The target was an aminotransferase-like plant mobile domain-containing protein from Linum tenue.

Target sequence: MRLPPATIDPGPIDATLLWGHGQHRIDSVWTNEAGDRSYHVRGTTILVPYHELYRPYLEAAGLLSVVPLVPMNPDASLITALVERWRPETSTFHLPCGEITITLEDVVTLSGLAIDGDAVVVDIPDEEWSAICLRLLGRVPVDLVGGVAVVRIVWLRVEFSHLPEDASQEVIEQFARAYALSLIGGVLFPDRSGSTVHLQYLLLIEDWQRAGRFAWGAAVLSYLYREMGRSTLHITHTGTSLAGDLGGWVALLQFWAWERFPHLTPRDSETRAQATEDASPRGL

Starting minibinder sequence: GDYRLYPFRTRNYDVFEIEDDDDVLFVLMLPPNRDRDGDRPVEARQYVFDDDDNDYDLVRRLRFPNYRALRDYVEDGPDDILENARDYLRRRRR

Folding the sequences together gives this model.
Amino acid sequence: MRLPPATIDPGPIDATLLWGHGQHRIDSVWTNEAGDRSYHVRGTTILVPYHELYRPYLEAAGLLSVVPLVPMNPDASLITALVERWRPETSTFHLPCGEITITLEDVVTLSGLAIDGDAVVVDIPDEEWSAICLRLLGRVPVDLVGGVAVVRIVWLRVEFSHLPEDASQEVIEQFARAYALSLIGGVLFPDRSGSTVHLQYLLLIEDWQRAGRFAWGAAVLSYLYREMGRSTLHITHTGTSLAGDLGGWVALLQFWAWERFPHLTPRDSETRAQATEDASPRGL
Amino acid sequence: GDYRLYPFRTRNYDVFEIEDDDDVLFVLMLPPNRDRDGDRPVEARQYVFDDDDNDYDLVRRLRFPNYRALRDYVEDGPDDILENARDYLRRRRR
Repeated sequence: MRLPPATIDPGPIDATLLWGHGQHRIDSVWTNEAGDRSYHVRGTTILVPYHELYRPYLEAAGLLSVVPLVPMNPDASLITALVERWRPETSTFHLPCGEITITLEDVVTLSGLAIDGDAVVVDIPDEEWSAICLRLLGRVPVDLVGGVAVVRIVWLRVEFSHLPEDASQEVIEQFARAYALSLIGGVLFPDRSGSTVHLQYLLLIEDWQRAGRFAWGAAVLSYLYREMGRSTLHITHTGTSLAGDLGGWVALLQFWAWERFPHLTPRDSETRAQATEDASPRGL
Repeated sequence: GDYRLYPFRTRNYDVFEIEDDDDVLFVLMLPPNRDRDGDRPVEARQYVFDDDDNDYDLVRRLRFPNYRALRDYVEDGPDDILENARDYLRRRRR
């Protein structure tokens, strides 16, 4: 399923960024000739198909702007180079051009997610997870019998792939929640496994209007910073996949890097720079 | 080889999700067979996640004389399942 052409356009990326001497300069800065090291960087995708009937709920929750950005495979080399240069103690990247960071304003520009609003906080419910899932999704994952508050992403895909014809309002909302849950737990706040979604996120979308008051963008950035900090603390010679330890919406980091660095707009590329000033190069 | 098997049930299908280090695969069965010890034939569909499509692609359909044969095939060694998925992905990338 494909999203309709977005009526939500995040706006043009600054096209005046200087592009040095192409890929060679970029490779030098980011890889620093670190050789063939490549971290497995997990991107995630929404496997639950989008349906236009979910749109008003996603809009009310403040999540609609992310939907067209999701189909993105991260550039593992670029992400690895950036994470290797992340300094958790200052929350900055230490690059040859100096210290720089992703700001909340960057998150708004790149994703359309709100940076003002209520803190996104997950609580431990006093209701059984099976009862919550039955009420909010109309379905109960079998794995909940084991007491673990996660669901397999594939389970969401298989259960919620086909909205019934003539579905009632209640069923449409349940499917919309499955989609939103996949977005929140599979894209915005993916855990390190990449295969499961934490059910606590379901409580955040119980009430669509309350969800719309959350500062989703602030939460996304905070989560990404924590995940990069963990990855840099585990940058050792273990040989294990660092991508298995990196959660968060890493595509946002890639979008930011493409916008900010002069290698995307070389000095001799004024035509390219001016062409991209009117374009929307974000995630598509 | 190293892999993880996640059997689970949905409303319309029994699912066997197979995950190795870099790939996630699953096999669906249509529909739940209430007589899982019986001799009725079952059909399974094998899918593989294709990063280029950002979705699962159907790799092949498999037929088994009964549910037990399907379960045994999946649980006794998924090397054939994984190799078929890798071959499919290679042909798609050309």

All structures and effects described here came from computational prediction, and none was confirmed by experiment.

When D52R was applied to the starting design, the first parent, predicted binding persisted essentially unchanged. Position 52 lay in a binder loop, and neither the original aspartate nor the arginine made steady contact with the target. The modelled pose shifted, but reversing the charge made little difference, presumably because neither side chain had a partner. The mutation was not kept.

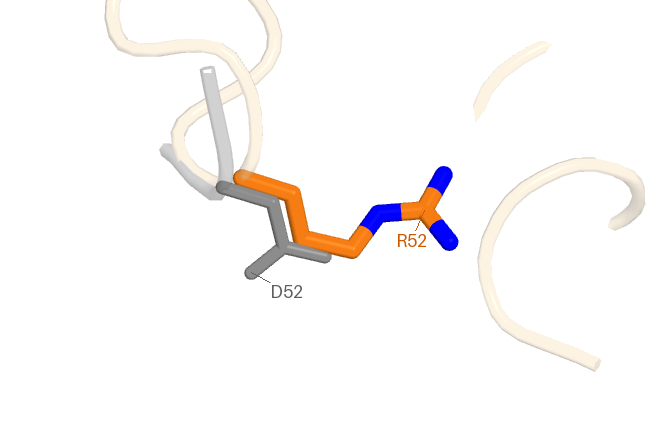
D52R is shown with no target residue near enough to draw; in the close-ups, the old side chain is gray, the new one orange and target residues blue. These views use one predicted model apiece and draw its polar contacts as dashes; the text counts only contacts that most of the models share.

The E17W mutant was predicted to bind far more loosely than the parent. Glu17, on the binder's second strand, had formed a salt bridge with target Arg152 while resting against target Val154. Glutamate suited this spot because its methylene groups could cover a nonpolar neighbour while its carboxylate reached a positive charge. With tryptophan, the binder could no longer be placed reliably on the target. The lost charge, the bulk of the indole ring or both may have been responsible, and Glu17 was retained.

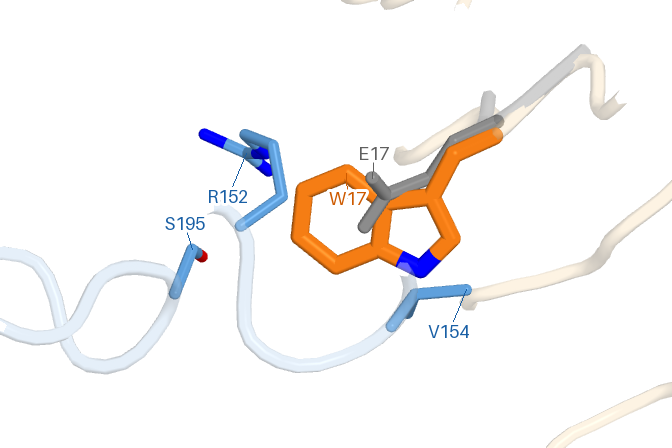
E17W is laid onto the parent's pose, with target Arg152, Val154 and Ser195.

Under E17I/D51Y, the modelled interaction was strongly disfavoured. Isoleucine could offer a nonpolar surface to target Val154, but no charge to target Arg152. In the loop, binder Asp51 had made a backbone hydrogen bond with target Asn73, which a tyrosine need not abolish but might displace. No dependable complex emerged, so neither new side chain could be inspected. The result was consistent with a need for Glu17, although the two mutations could not be separated. Both were discarded.

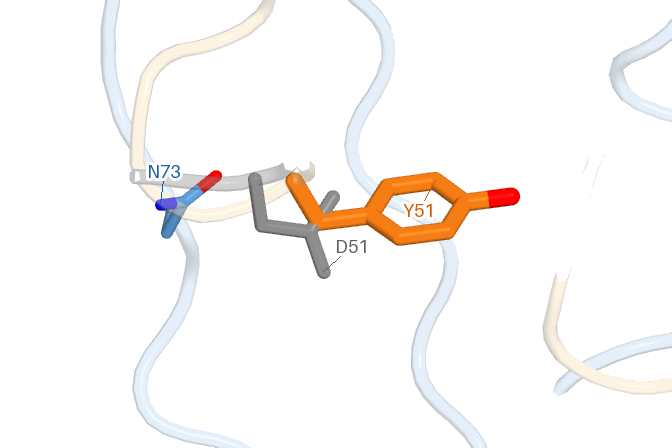
D51Y is laid onto the parent's pose, with target Asn73.

For F8L/T10Y, the predicted verdict on binding was much worse. Phe8, on the binder's first strand, had lain against target Val154 and Trp155, and Thr10, in the following loop, against target Val158 and Glu159. All four target residues were helical. Leucine removed a flat ring from one site, while tyrosine introduced a large one where a compact side chain had fitted. Either could have spoiled the fit along the helix, but the mutant had no trustworthy pose from which to judge, and it was dropped.

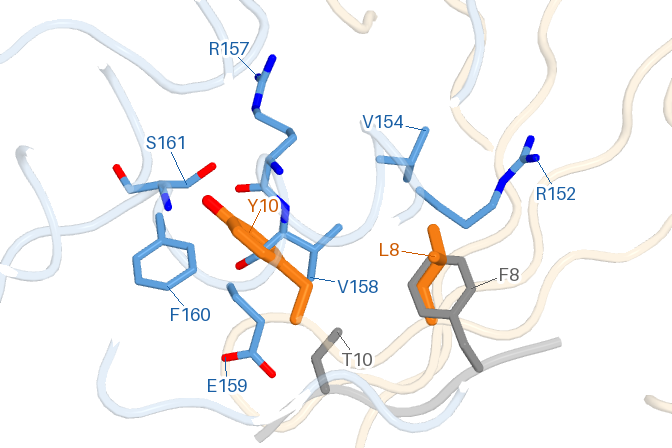
F8L/T10Y is laid onto the parent's pose, with target Arg152, Val154 and Arg157 through Ser161.

The R71K mutant was predicted to bind more avidly than the parent. Position 71 lay in the binder's first helix, where neither arginine nor lysine touched the target consistently, and the exchange preserved the positive charge. The contacts did not explain the gain, although an indirect effect on the binder's fold was possible. R71K was carried forward in the new parent.

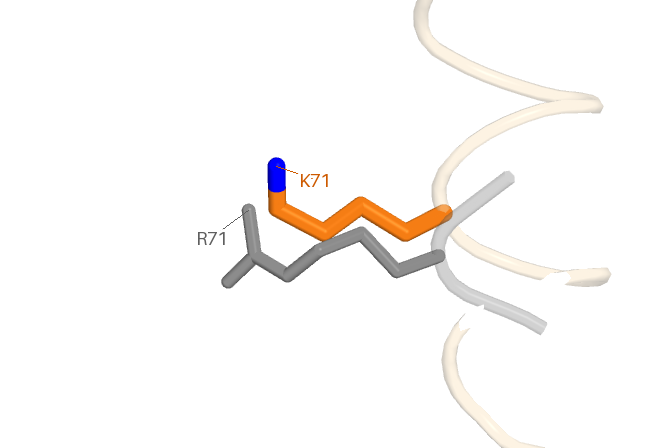
R71K is shown with no target residue near enough to draw.

When L25Y/F49R was introduced, the interaction was expected to weaken greatly. In the parent, Leu25 on the third strand leaned on target Arg42, and Phe49 on the fourth covered target Thr45 and Leu47. Both binder residues thus supplied nonpolar surface to a target loop region. The mutant had no well-defined bound arrangement. A charged arginine was plausibly a poor replacement for a ring beside leucine, but crowding by Tyr25 could also have contributed. Neither mutation was kept.

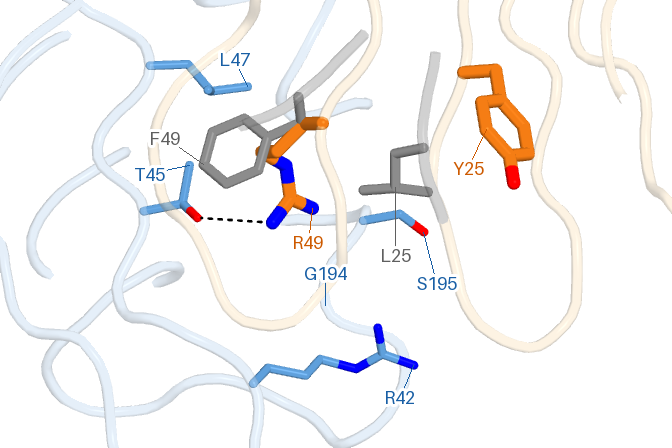
L25Y/F49R is shown with target Arg42, Thr45, Leu47, Gly194 and Ser195.

E17Q/Y56F was flagged as probably binding more loosely than the parent. Gln17 still met target Val154, but its neutral amide could not form the salt bridge with Arg152. On the fifth strand, Phe56 touched Val154 as the tyrosine had. The pose shifted, bringing binder Phe49 against target Thr44 and Ile46, while binder Glu19 lost its salt bridge with target Arg152 and its hydrogen bond with target Ser195.

Because glutamine is close to glutamate in size, this mutant suggested that charge mattered at position 17, and that the new packing did not make up for leaving Arg152 without its acidic partners. The effect of Y56F was not isolated, however. The parent stayed as it was.

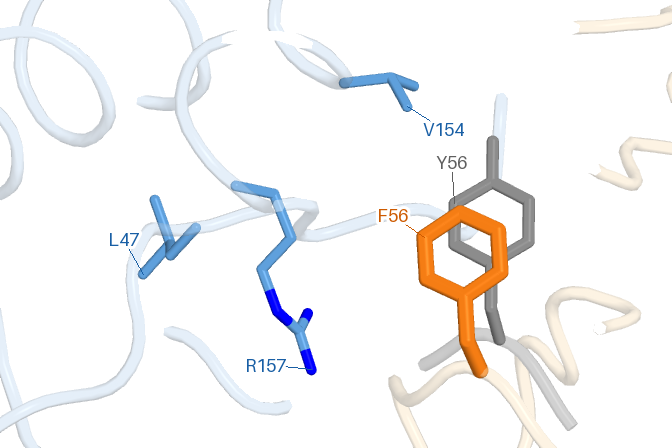
Y56F is shown with target Leu47, Val154 and Arg157.

Under L25V/V27I, predicted binding was essentially unaffected. Both positions lay on the binder's third strand, where Leu25 had touched target Arg42 and Val27 had touched target Val154. Neither replacement held a steady contact, but the pose moved and binder Phe26 gained an interaction with target Val158. The lost contacts may have been minor, or the new one may have offset them. The pair was not adopted.

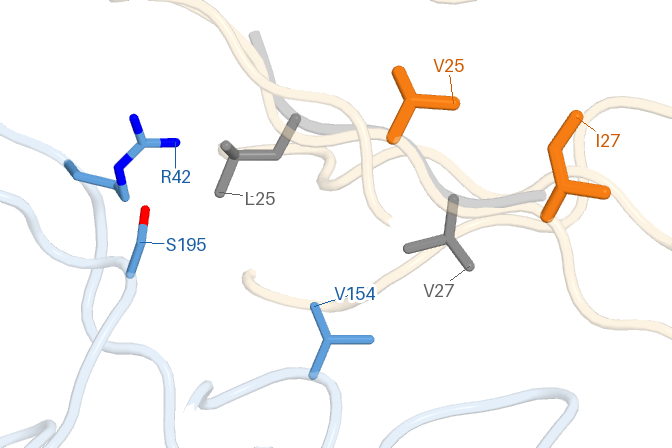
L25V/V27I is shown with target Arg42, Val154 and Ser195.

With Y6W/D51P, the computed verdict was weaker binding. Trp6, on the first strand, lay against target Arg152 just as Tyr6 had, a familiar pairing of an aromatic face with arginine. Asp51 only grazed target Asn73 in this parent, and proline did the same. Elsewhere, binder Arg9 gained contact with target Val142, and binder Asn54 lost contact with target Thr45. These small changes offered no clear explanation. The larger ring or a stiffer loop might have been at fault, and both mutations were set aside.

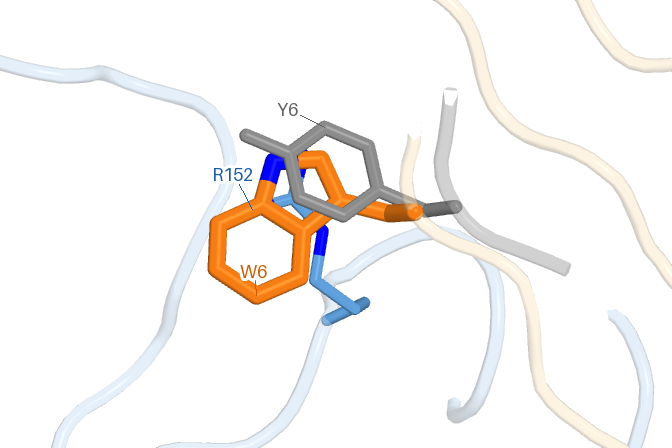
Y6W is shown with target Arg152.

The Y6M/Y56Q mutant was predicted to bind much less avidly than the parent. It removed the aromatic rings that had rested on target Arg152 and Val154, respectively, and the model found no convincing way to seat it. Methionine lacks a flat face to present to arginine, and glutamine is a polar partner for valine. At least one ring therefore seemed important, though the double mutant could not show which. The parent was retained.

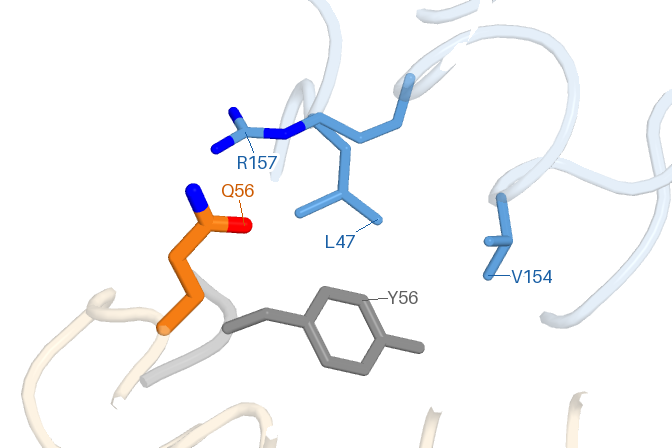
Y56Q is laid onto the parent's pose, with target Leu47, Val154 and Arg157.

When T10A/D55E was applied, modelled binding weakened sharply. Binder Thr10 had fitted against target Val158 and Glu159, and Asp55, on the fifth strand, had formed a salt bridge with target Arg157. Alanine offered less surface to the helix, while glutamate kept the negative charge but carried it one methylene farther out. Either reduced packing or a misplaced carboxylate could have accounted for the result. The pose was too uncertain to distinguish them, and neither mutation was taken forward.

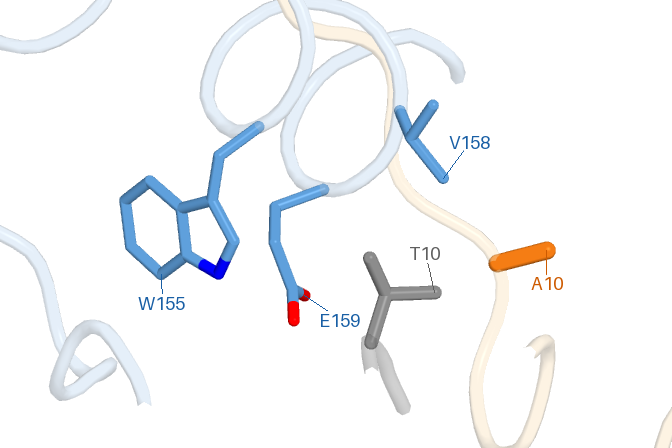
T10A is laid onto the parent's pose, with target Trp155, Val158 and Glu159.

Y6D/T10N was flagged as probably far weaker in binding than the parent. An aspartate at position 6 might in principle have paired with target Arg152, but it gave up the ring that had covered that residue, and binder Glu17 and Glu19 already supplied negative charge there. Asparagine at position 10 lacked the branched shape and methyl group that threonine could present to target Val158. No reliable complex was obtained, so these explanations remained inferences, and the mutant was rejected.

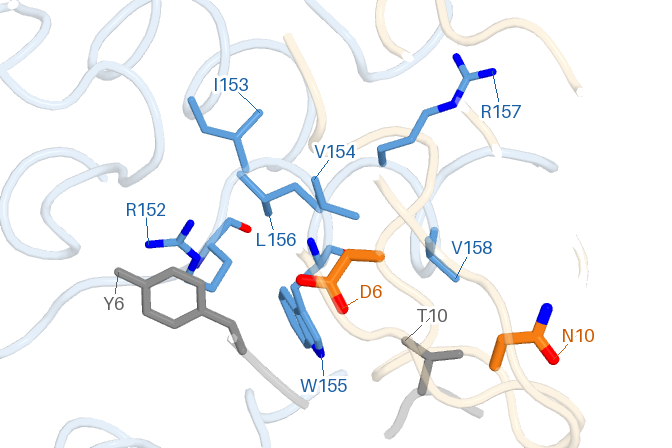
Y6D/T10N is laid onto the parent's pose, with target Arg152 through Val158.

Under L25V/Y56F, the predicted interaction was more favourable. Binder position 25 exchanged its contact with target Arg42 for one with Ile46, a good nonpolar match for valine. Position 56, now without its hydroxyl, moved from target Val154 to Arg157. Binder Phe49 gained contacts with target Thr44 and Ile46, while binder Asn54 lost its contact with target Thr45.

Each mutation had appeared earlier with a different partner and without benefit. Here Glu17 was intact, and the gain may have come from better nonpolar packing around Ile46 with no sacrifice of the salt bridges to Arg152. Neither mutation could be credited alone, and both joined R71K in the new parent.

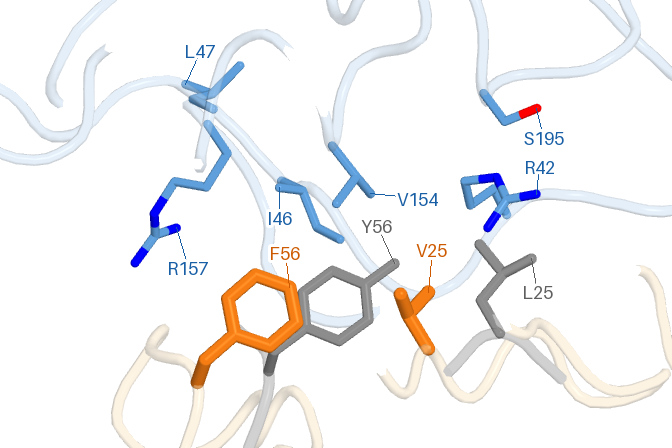
L25V/Y56F is shown with target Arg42, Ile46, Leu47, Val154, Arg157 and Ser195.

For D23G, the predicted verdict was steady binding. Asp23, in a binder loop, had hydrogen-bonded to target His40, formed a salt bridge with target Arg42 and packed against both. Glycine merely brushed Arg42, and binder Phe49 also lost contact with target Thr44. These interactions evidently added little overall, perhaps because polar contacts between exposed loops compete with water. With no gain, the mutation was not kept.

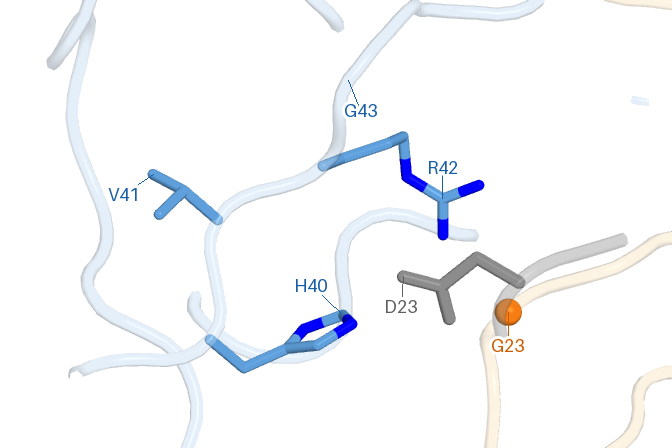
D23G is shown with target His40, Val41, Arg42 and Gly43.

The D23G/V27I mutant was expected to bind about as well as the parent. Gly23 had no lasting contact with the target, and binder Phe49 again lost target Thr44. On the third strand, Val27 had only skimmed target Val154, and the larger isoleucine skimmed both Val154 and Val158. Comparison with D23G alone suggested that the extra carbon did little at so marginal a position. The parent was unchanged.

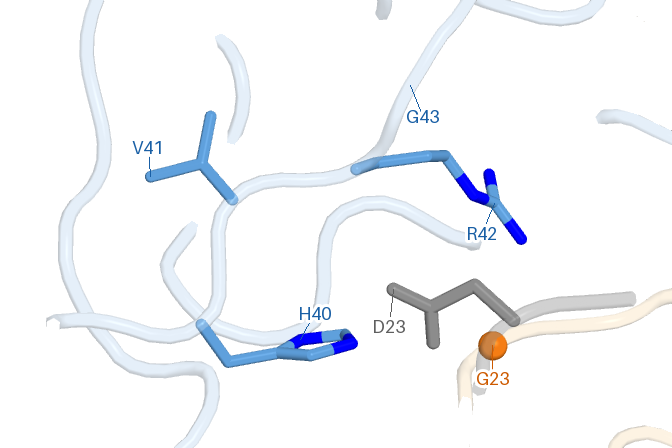
D23G is shown with target His40 through Gly43.

When F8H/P78A was applied, predicted binding strengthened. His8, on the first strand, kept the contact with target Trp155 but lay against Arg152 instead of Val154. Binder Tyr13 and Val15 also gained contacts with target Val158. Histidine preserved a flat ring, unlike the leucine tried earlier, and its smaller, more polar form may have let the binder settle more closely along the target helix. Position 78 made no steady target contact as either proline or alanine, but removing a proline could have steadied the binder's first helix. The gain therefore belonged to the pair, and both mutations were kept.

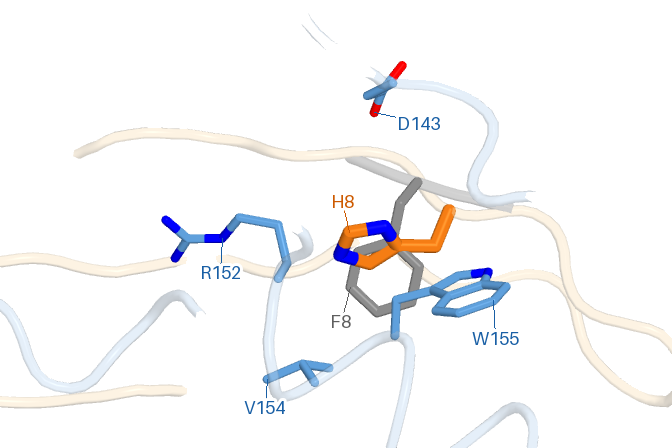
F8H is shown with target Asp143, Arg152, Val154 and Trp155.

This mutant, F8H/L25V/Y56F/R71K/P78A relative to the starting sequence, was the best design overall. It was predicted to bind far better than the starting design, and its interface was modelled with confidence.

Final sequence: GDYRLYPHRTRNYDVFEIEDDDDVVFVLMLPPNRDRDGDRPVEARQYVFDDDDNDFDLVRRLRFPNYRALKDYVEDGADDILENARDYLRRRRR

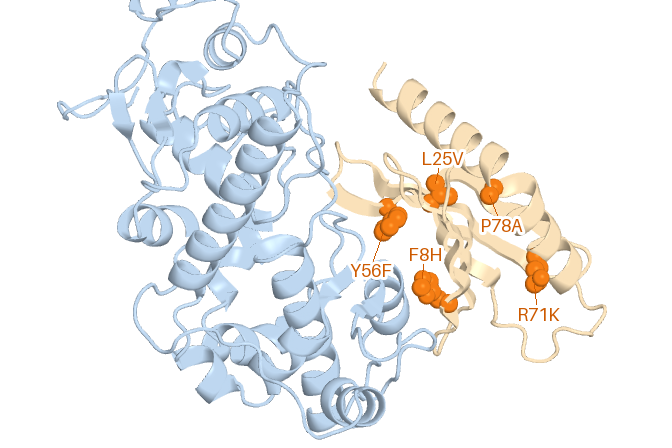
The final complex is shown with the target in pale blue, the binder in pale orange and the side chains that differ from the start as orange spheres.

Taken together, the predictions favoured a binder that surrounded target Arg152 with both acids and rings. Glu17 and Glu19 supplied the salt bridges, while Tyr6 and His8 supplied flat faces, with His8 also meeting target Trp155. Along the adjoining target helix, the favoured design placed compact Thr10 against Val158 and Glu159, and covered Val154 and Val158 with the largely nonpolar surface of binder Tyr13, Val15, Phe26 and Leu28. Target Arg157 was served by the short acidic side chain of Asp55 and the ring of Phe56, and target Ile46 by Phe49 and Phe56, an arrangement reached with valine at position 25.

The predictions argued most consistently against removing the negative charge at binder position 17. They also disfavoured mutants that replaced Tyr6 or Thr10, put leucine at 8, lengthened Asp55, or put charged or polar side chains at 49 or 56, although each of these changes was tested only alongside another. Positions 23, 27 and 52 appeared tolerant of the substitutions tried, and offered no predicted gain.